A helical minibinder against S-adenosylmethionine decarboxylase proenzyme

The starting design is a 79-residue minibinder that lays two of its helices against a mostly helical face of its target, S-adenosylmethionine decarboxylase proenzyme from Pseudonocardiaceae. All structures and outcomes here are predicted by computer, and none has been measured.

Target sequence: MSAVPGTVQTVGLFAGQHVLAELEGVDPALLDDEPFLRRTLAEVLDLAGATVCDVISKQFEPQGVTVLALLSESHASVHTYPERGALFVDVFTCGTRAKPERAVELLTEALRPTSAQVQTINRGEAEAPADGHREGAS

Starting design: GPSPEEQARARRIFEAFKAMAKERGLEKVLEPYSVEEVAENLSALISALIMLVVAVTDKYGENDPDRKRIKEAIRELVQ

The binder's fourth helix sets Ile50, Met51 and Val54 against a largely nonpolar patch that includes the target's Phe36, Leu106 and Ala110. Its fifth helix covers the target's Leu47 and pairs with Glu43 and Asp46, while the binder's Tyr33 and Glu37 meet the target's Arg112. Each variant is built on the best design so far, called the baseline, and its swaps are all in the binder.

1. Compared with the baseline, the binder carrying Ser43→Phe + Lys71→Ser shows a large loss of predicted affinity. Ser43 only grazes the target's Glu109, but Lys71 forms salt bridges with the target's Glu43 and Asp46, which serine cannot do. The variant has no reliable pose, and the two swaps' effects cannot be separated.

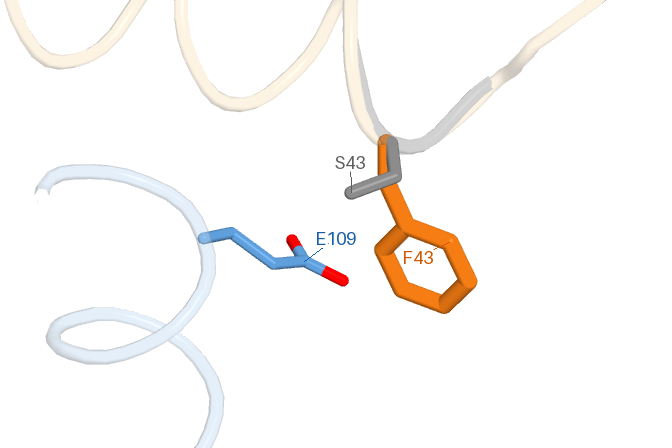
Ser43→Phe near the target's Glu109, with the variant laid onto the earlier pose, the old side chain gray, the new one orange and target residues blue. Each close-up shows one of several predicted models, with close polar atoms joined by dashes; a bond that most other predictions lack is treated as absent in the text.

2. Predicted binding strength for Ile46→Met + Arg75→Glu is far lower than for the baseline. Ile46 rests on the target's Glu109 and Arg75 on its Leu47; the variant's placement is uncertain. A glutamate near the target's acidic Asp46 may be repelled, though either swap could be responsible.

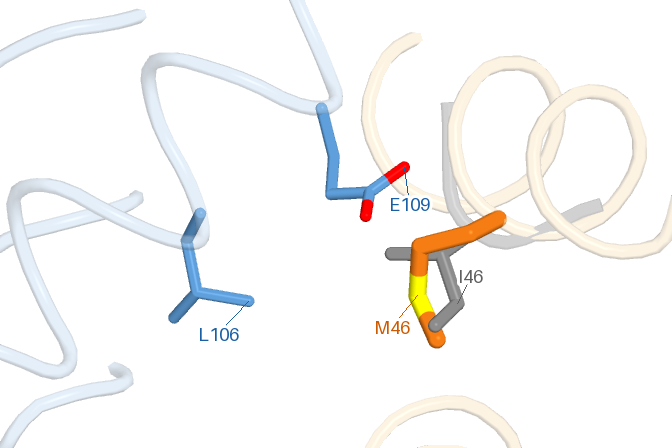
Ile46→Met with the target's Leu106 and Glu109.

3. Tyr33→Trp + Lys71→Phe is expected to make a much looser binder than the baseline. The swaps enlarge the ring that lies on the target's Arg112 and remove the charge that pairs with its Glu43 and Asp46. No dependable pose emerges to show which matters more.

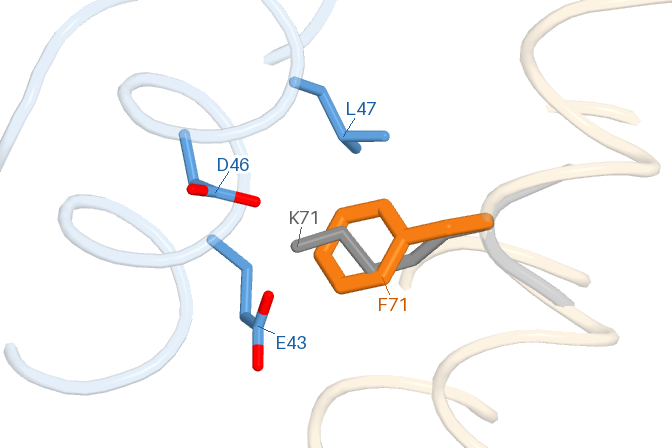
Lys71→Phe, laid onto the earlier pose, with the target's Glu43, Asp46 and Leu47.

4. Against the baseline, the binder carrying Ile46→Tyr shows a steep drop in computed affinity. Isoleucine fits against the target's Glu109, whereas the tyrosine variant cannot be placed with confidence. A long, rigid aromatic side chain may not fit this space.

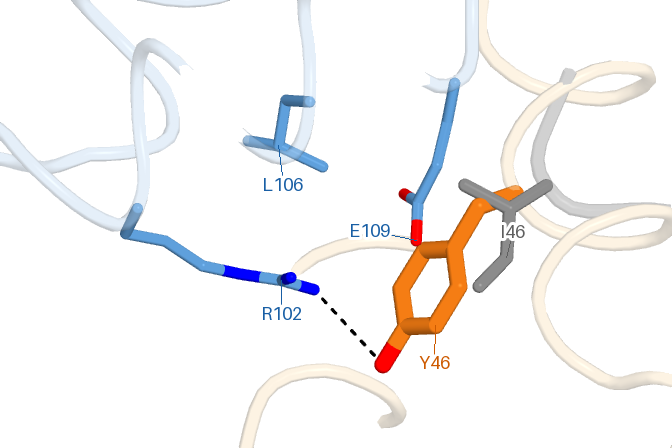
Ile46→Tyr with the target's Arg102, Leu106 and Glu109.

5. Modelled binding for Met51→Phe is far weaker than for the baseline. Methionine lies against the target's Phe36, and its flexible chain may adapt to that surface more readily than a ring does. This is inference, since the variant has no trustworthy pose.

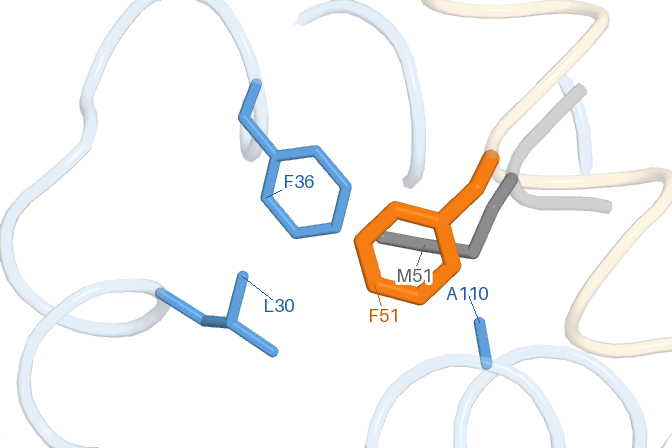
Met51→Phe with the target's Leu30, Phe36 and Ala110.

6. Ser43→Ala is predicted to make the binder neither tighter nor looser. Serine brushes the target's Glu109 and alanine sits against it, so the hydroxyl appears dispensable and the closer contact worth little. The baseline keeps serine.

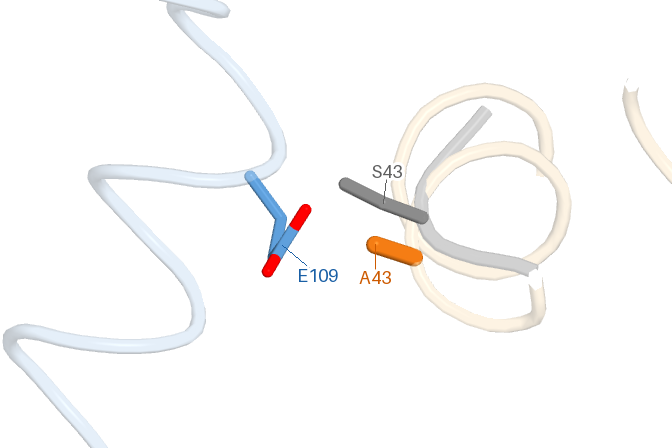
Ser43→Ala beside the target's Glu109.

7. Relative to the baseline, the binder carrying Tyr33→Val shows a large loss of modelled affinity. The loop tyrosine lies on the target's Arg112, and aromatic rings are good partners for arginine's flat, charged end. Valine offers neither ring nor reach, which may explain why no clear pose is found.

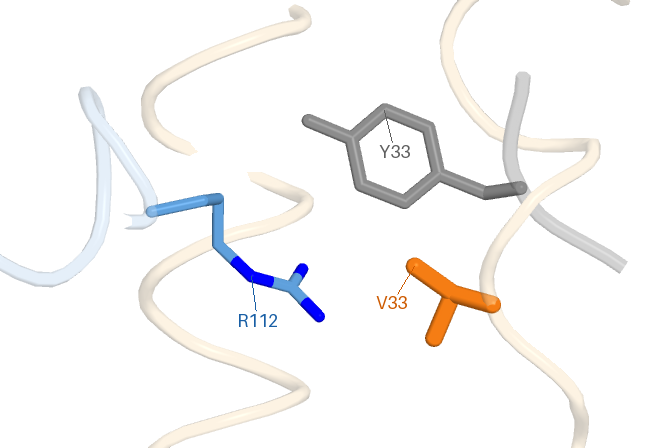
Tyr33→Val beside the target's Arg112.

8. Predicted binding strength for Thr57→Gly + Asp58→Ser is higher than for the baseline. Thr57's hydrogen bond to the target's Glu43 gives way to one between the Gly57 backbone and the target's Arg39. Asp58's salt bridge to that arginine disappears, and serine hardly reaches it. Smaller residues may let the arginine approach the helix, but neither swap can be credited alone. Both enter the baseline.

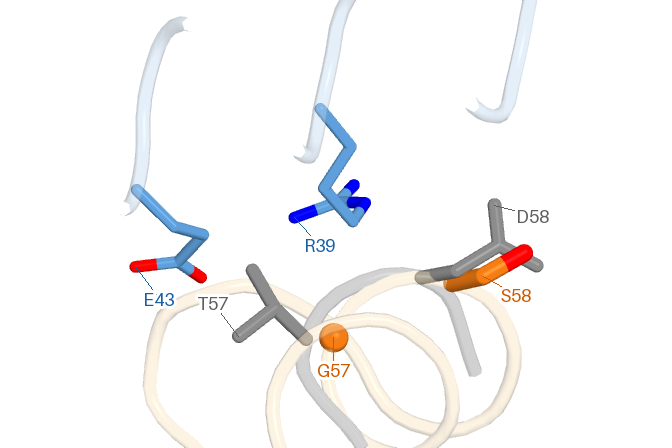
Thr57→Gly + Asp58→Ser with the target's Arg39 and Glu43.

9. Tyr33→Trp + Ile46→Tyr is expected to leave the binder much looser than the new baseline. The original residues touch the target's Arg112 and Glu109, respectively, and the variant's pose is unresolved. Ile46→Tyr was costly alone, so this says little about tryptophan.

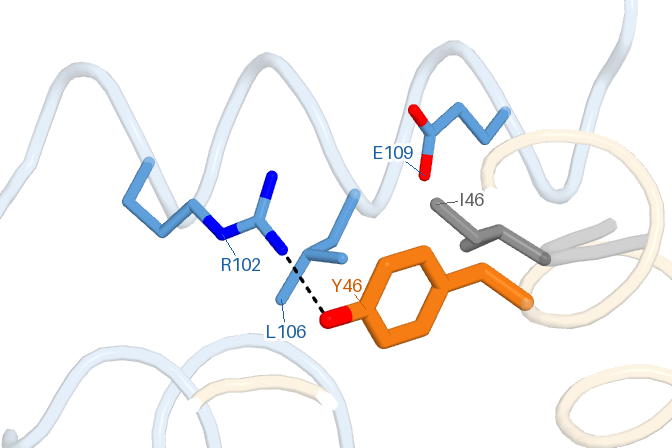
Ile46→Tyr among the target's Arg102, Leu106 and Glu109.

10. Compared with this baseline, the binder carrying Met51→Phe shows a large fall in predicted affinity. Methionine's contact with the target's Phe36 again gives way to an uncertain pose, so the swaps at binder positions 57 and 58 do not rescue the ring.

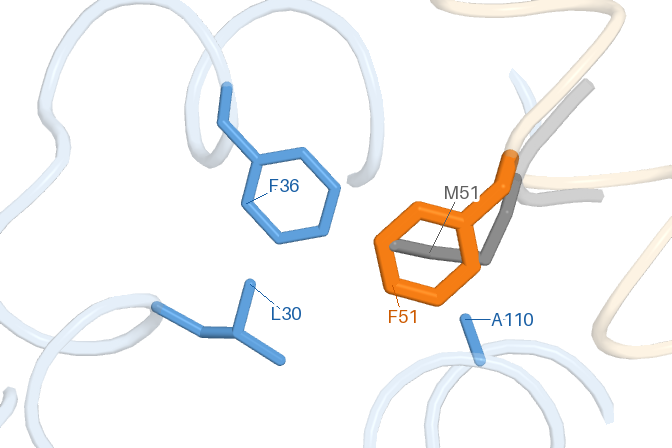
Met51→Phe near the target's Leu30, Phe36 and Ala110.

11. Computed binding strength for Val53→Ile is lower than for the baseline. Both side chains rest on the target's Glu43, but the binder's Lys71 loses its salt bridge to that residue, and Lys71 and Arg75 both leave the target's Leu47. The extra carbon may push the neighbouring helix out of place.

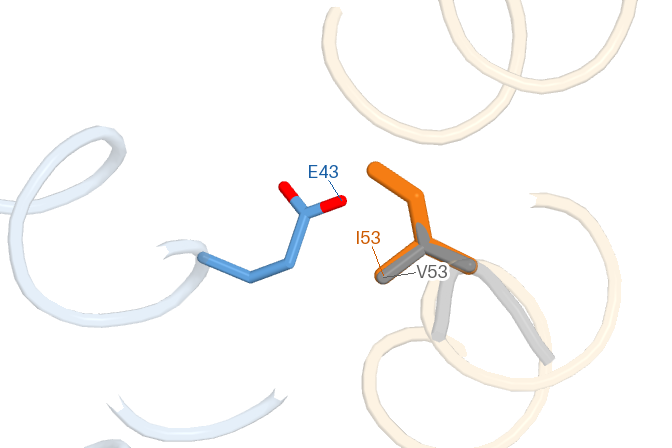
Val53→Ile against the target's Glu43.

12. Glu37→Arg is predicted to make a far looser binder than the baseline. A salt bridge with the target's Arg112 becomes a meeting of two positive charges, and the binder's Tyr33 loses its contact with that arginine too. Repulsion plausibly undoes both interactions.

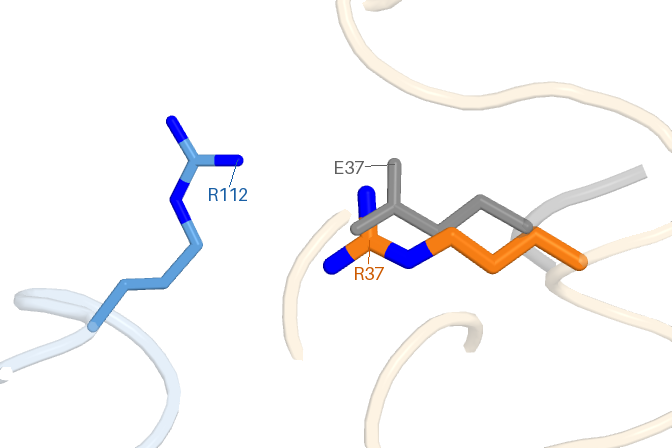
Glu37→Arg beside the target's Arg112.

13. Against the baseline, the binder carrying Glu62→Leu shows essentially no change in predicted affinity. The loop glutamate forms a salt bridge with the target's Arg39, and leucine lies against the same residue. Nonpolar contact seems able to stand in for the charge pair. The baseline keeps glutamate.

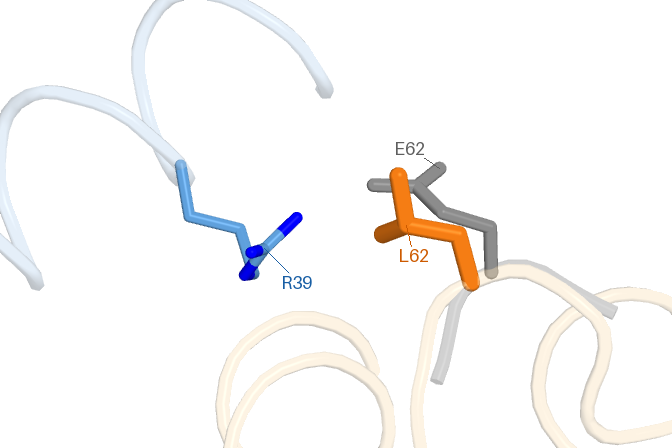
Glu62→Leu beside the target's Arg39.

14. Modelled binding for Glu37→Leu + Val54→Ala is far weaker than for the baseline. One swap removes the charge paired with the target's Arg112; the other shortens a side chain nestled among its Phe36, Arg39 and Thr40. Either could account for the lack of a credible pose.

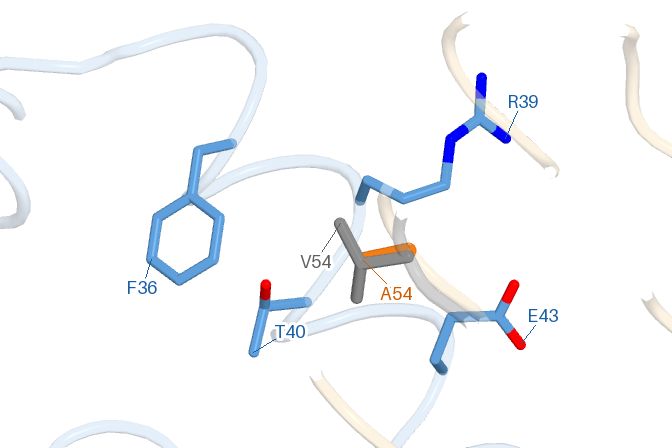
Val54→Ala with the target's Phe36, Arg39, Thr40 and Glu43.

15. Ser47→His is expected to make the binder looser than the baseline. Serine hydrogen-bonds to the target's backbone at Glu109, while histidine bonds at Ala110 instead; both touch its Arg112. The binder's Ser43 gains a hydrogen bond to the target's Glu109, but Tyr33 and Glu37 lose the target's Arg112, suggesting that the ring crowds them out.

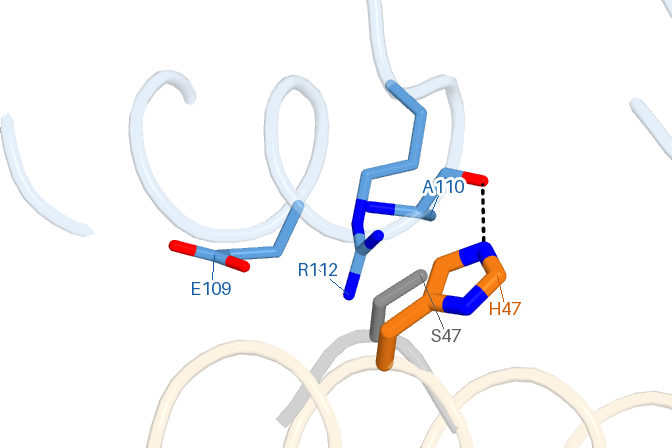
Ser47→His with the target's Glu109, Ala110 and Arg112.

16. Relative to the baseline, the binder carrying Tyr33→Ser + Glu62→Thr shows a large loss of computed affinity. The old residues engage the target's Arg112 and Arg39, and neither new one keeps a lasting contact. Earlier single swaps make the missing tyrosine the likelier cause, though threonine is not tested alone.

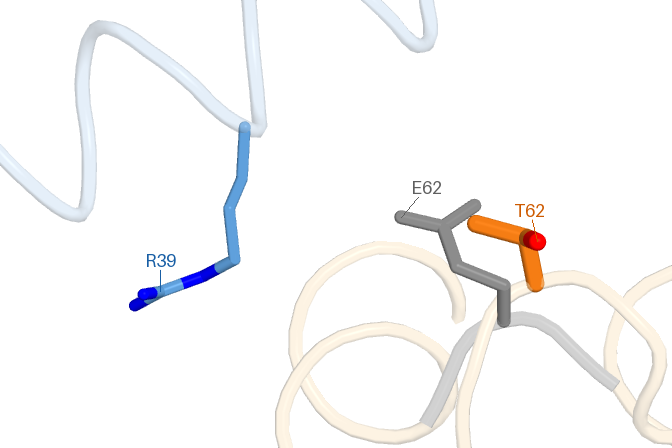
Glu62→Thr near the target's Arg39.

17. Predicted binding strength for Val78→Lys is far higher than for the baseline. In the baseline, valine only skims the target's Arg102 and Leu106. Lysine lies along both and forms salt bridges with the target's Glu105 and Glu109, so its long chain and charged tip each appear to find a partner. This swap joins the baseline.

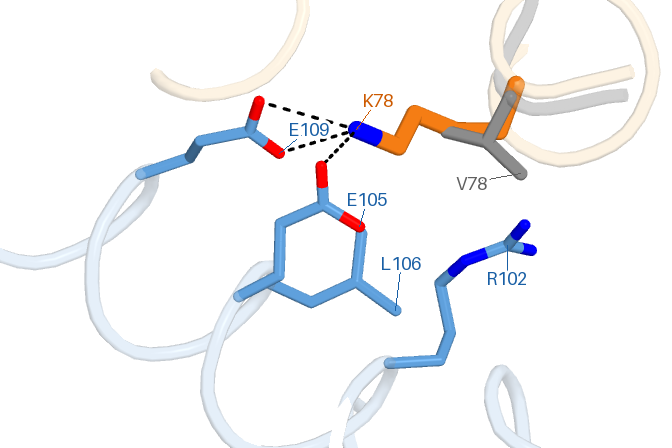
Val78→Lys with the target's Arg102, Glu105, Leu106 and Glu109.

18. Ala44→Arg is predicted to make a looser binder than the new baseline. Alanine scarcely meets the target's Arg112; arginine presses against it, bringing like charges together, and the binder's Ile50 loses contact with the target's Val44. Repulsion probably outweighs the added packing.

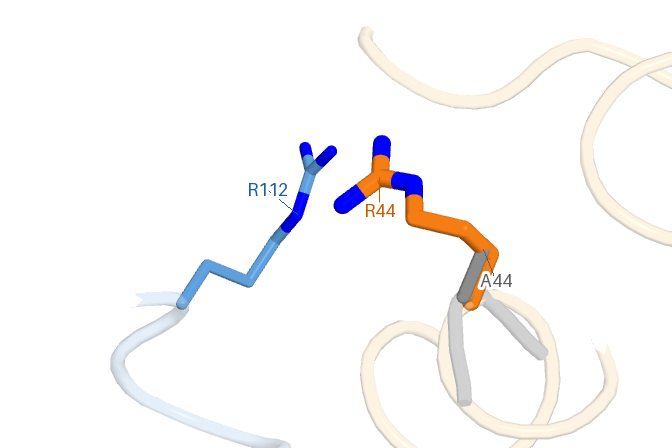
Ala44→Arg beside the target's Arg112.

19. Compared with the baseline, the binder carrying Met51→Phe + Val53→Leu shows a loss of modelled affinity. Here phenylalanine finds a place, touching the target's Leu30 as well as Phe36, and leucine stays on its Glu43. However, the binder's Tyr33 and Ile50 leave the target's Arg112 and Val44, and Lys71 loses its salt bridge to the target's Glu43. The added bulk seems to shift the interface, though each swap's share is unknown.

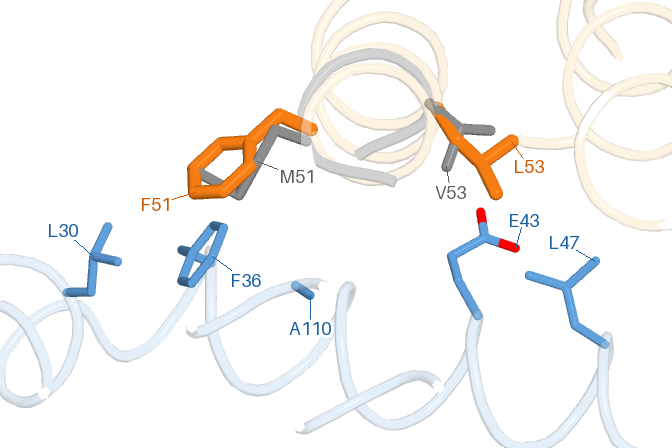
Met51→Phe + Val53→Leu with the target's Leu30, Phe36, Glu43, Leu47 and Ala110.

The best design overall is variant 17, carrying Thr57→Gly + Asp58→Ser + Val78→Lys. It is predicted to bind far more strongly than the starting design, with a confidently modelled interface.

Final design: GPSPEEQARARRIFEAFKAMAKERGLEKVLEPYSVEEVAENLSALISALIMLVVAVGSKYGENDPDRKRIKEAIRELKQ

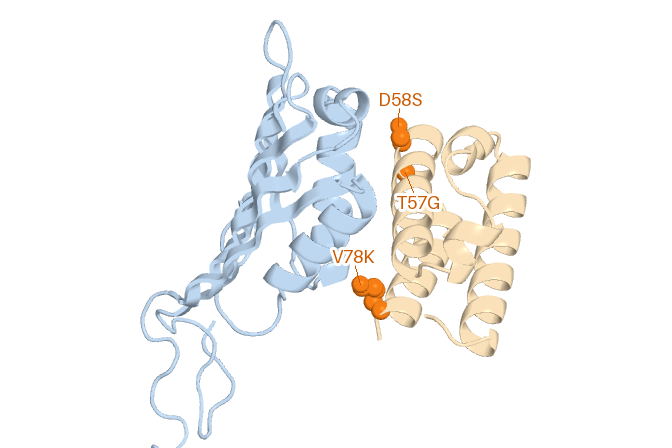
The final complex, with the target pale blue, the binder pale orange and side chains that differ from the start as orange spheres.

The predictions favor a binder with a nonpolar centre of modest bulk: Ile46, Ile50, Met51, Val53 and Val54, set along the target's Phe36, Glu43, Leu106, Glu109 and Ala110. Around it they favor complementary charges. A lysine at binder position 78 reaches the target's Glu105 and Glu109, and the binder's Arg67, Lys71 and Arg75 serve the target's Glu43 and Asp46, although those three are never varied alone.

The target's Arg112 is best met by tyrosine at binder position 33, glutamate at 37 and a small serine at 47. Near the target's Arg39, the predictions favor glycine and serine together at binder positions 57 and 58, and accept glutamate or leucine at 62. They disfavor positive charge at binder positions 37 and 44, a small side chain at 33, and extra bulk at 46, 47, 51 or 53, where a new contact can come at the cost of established ones.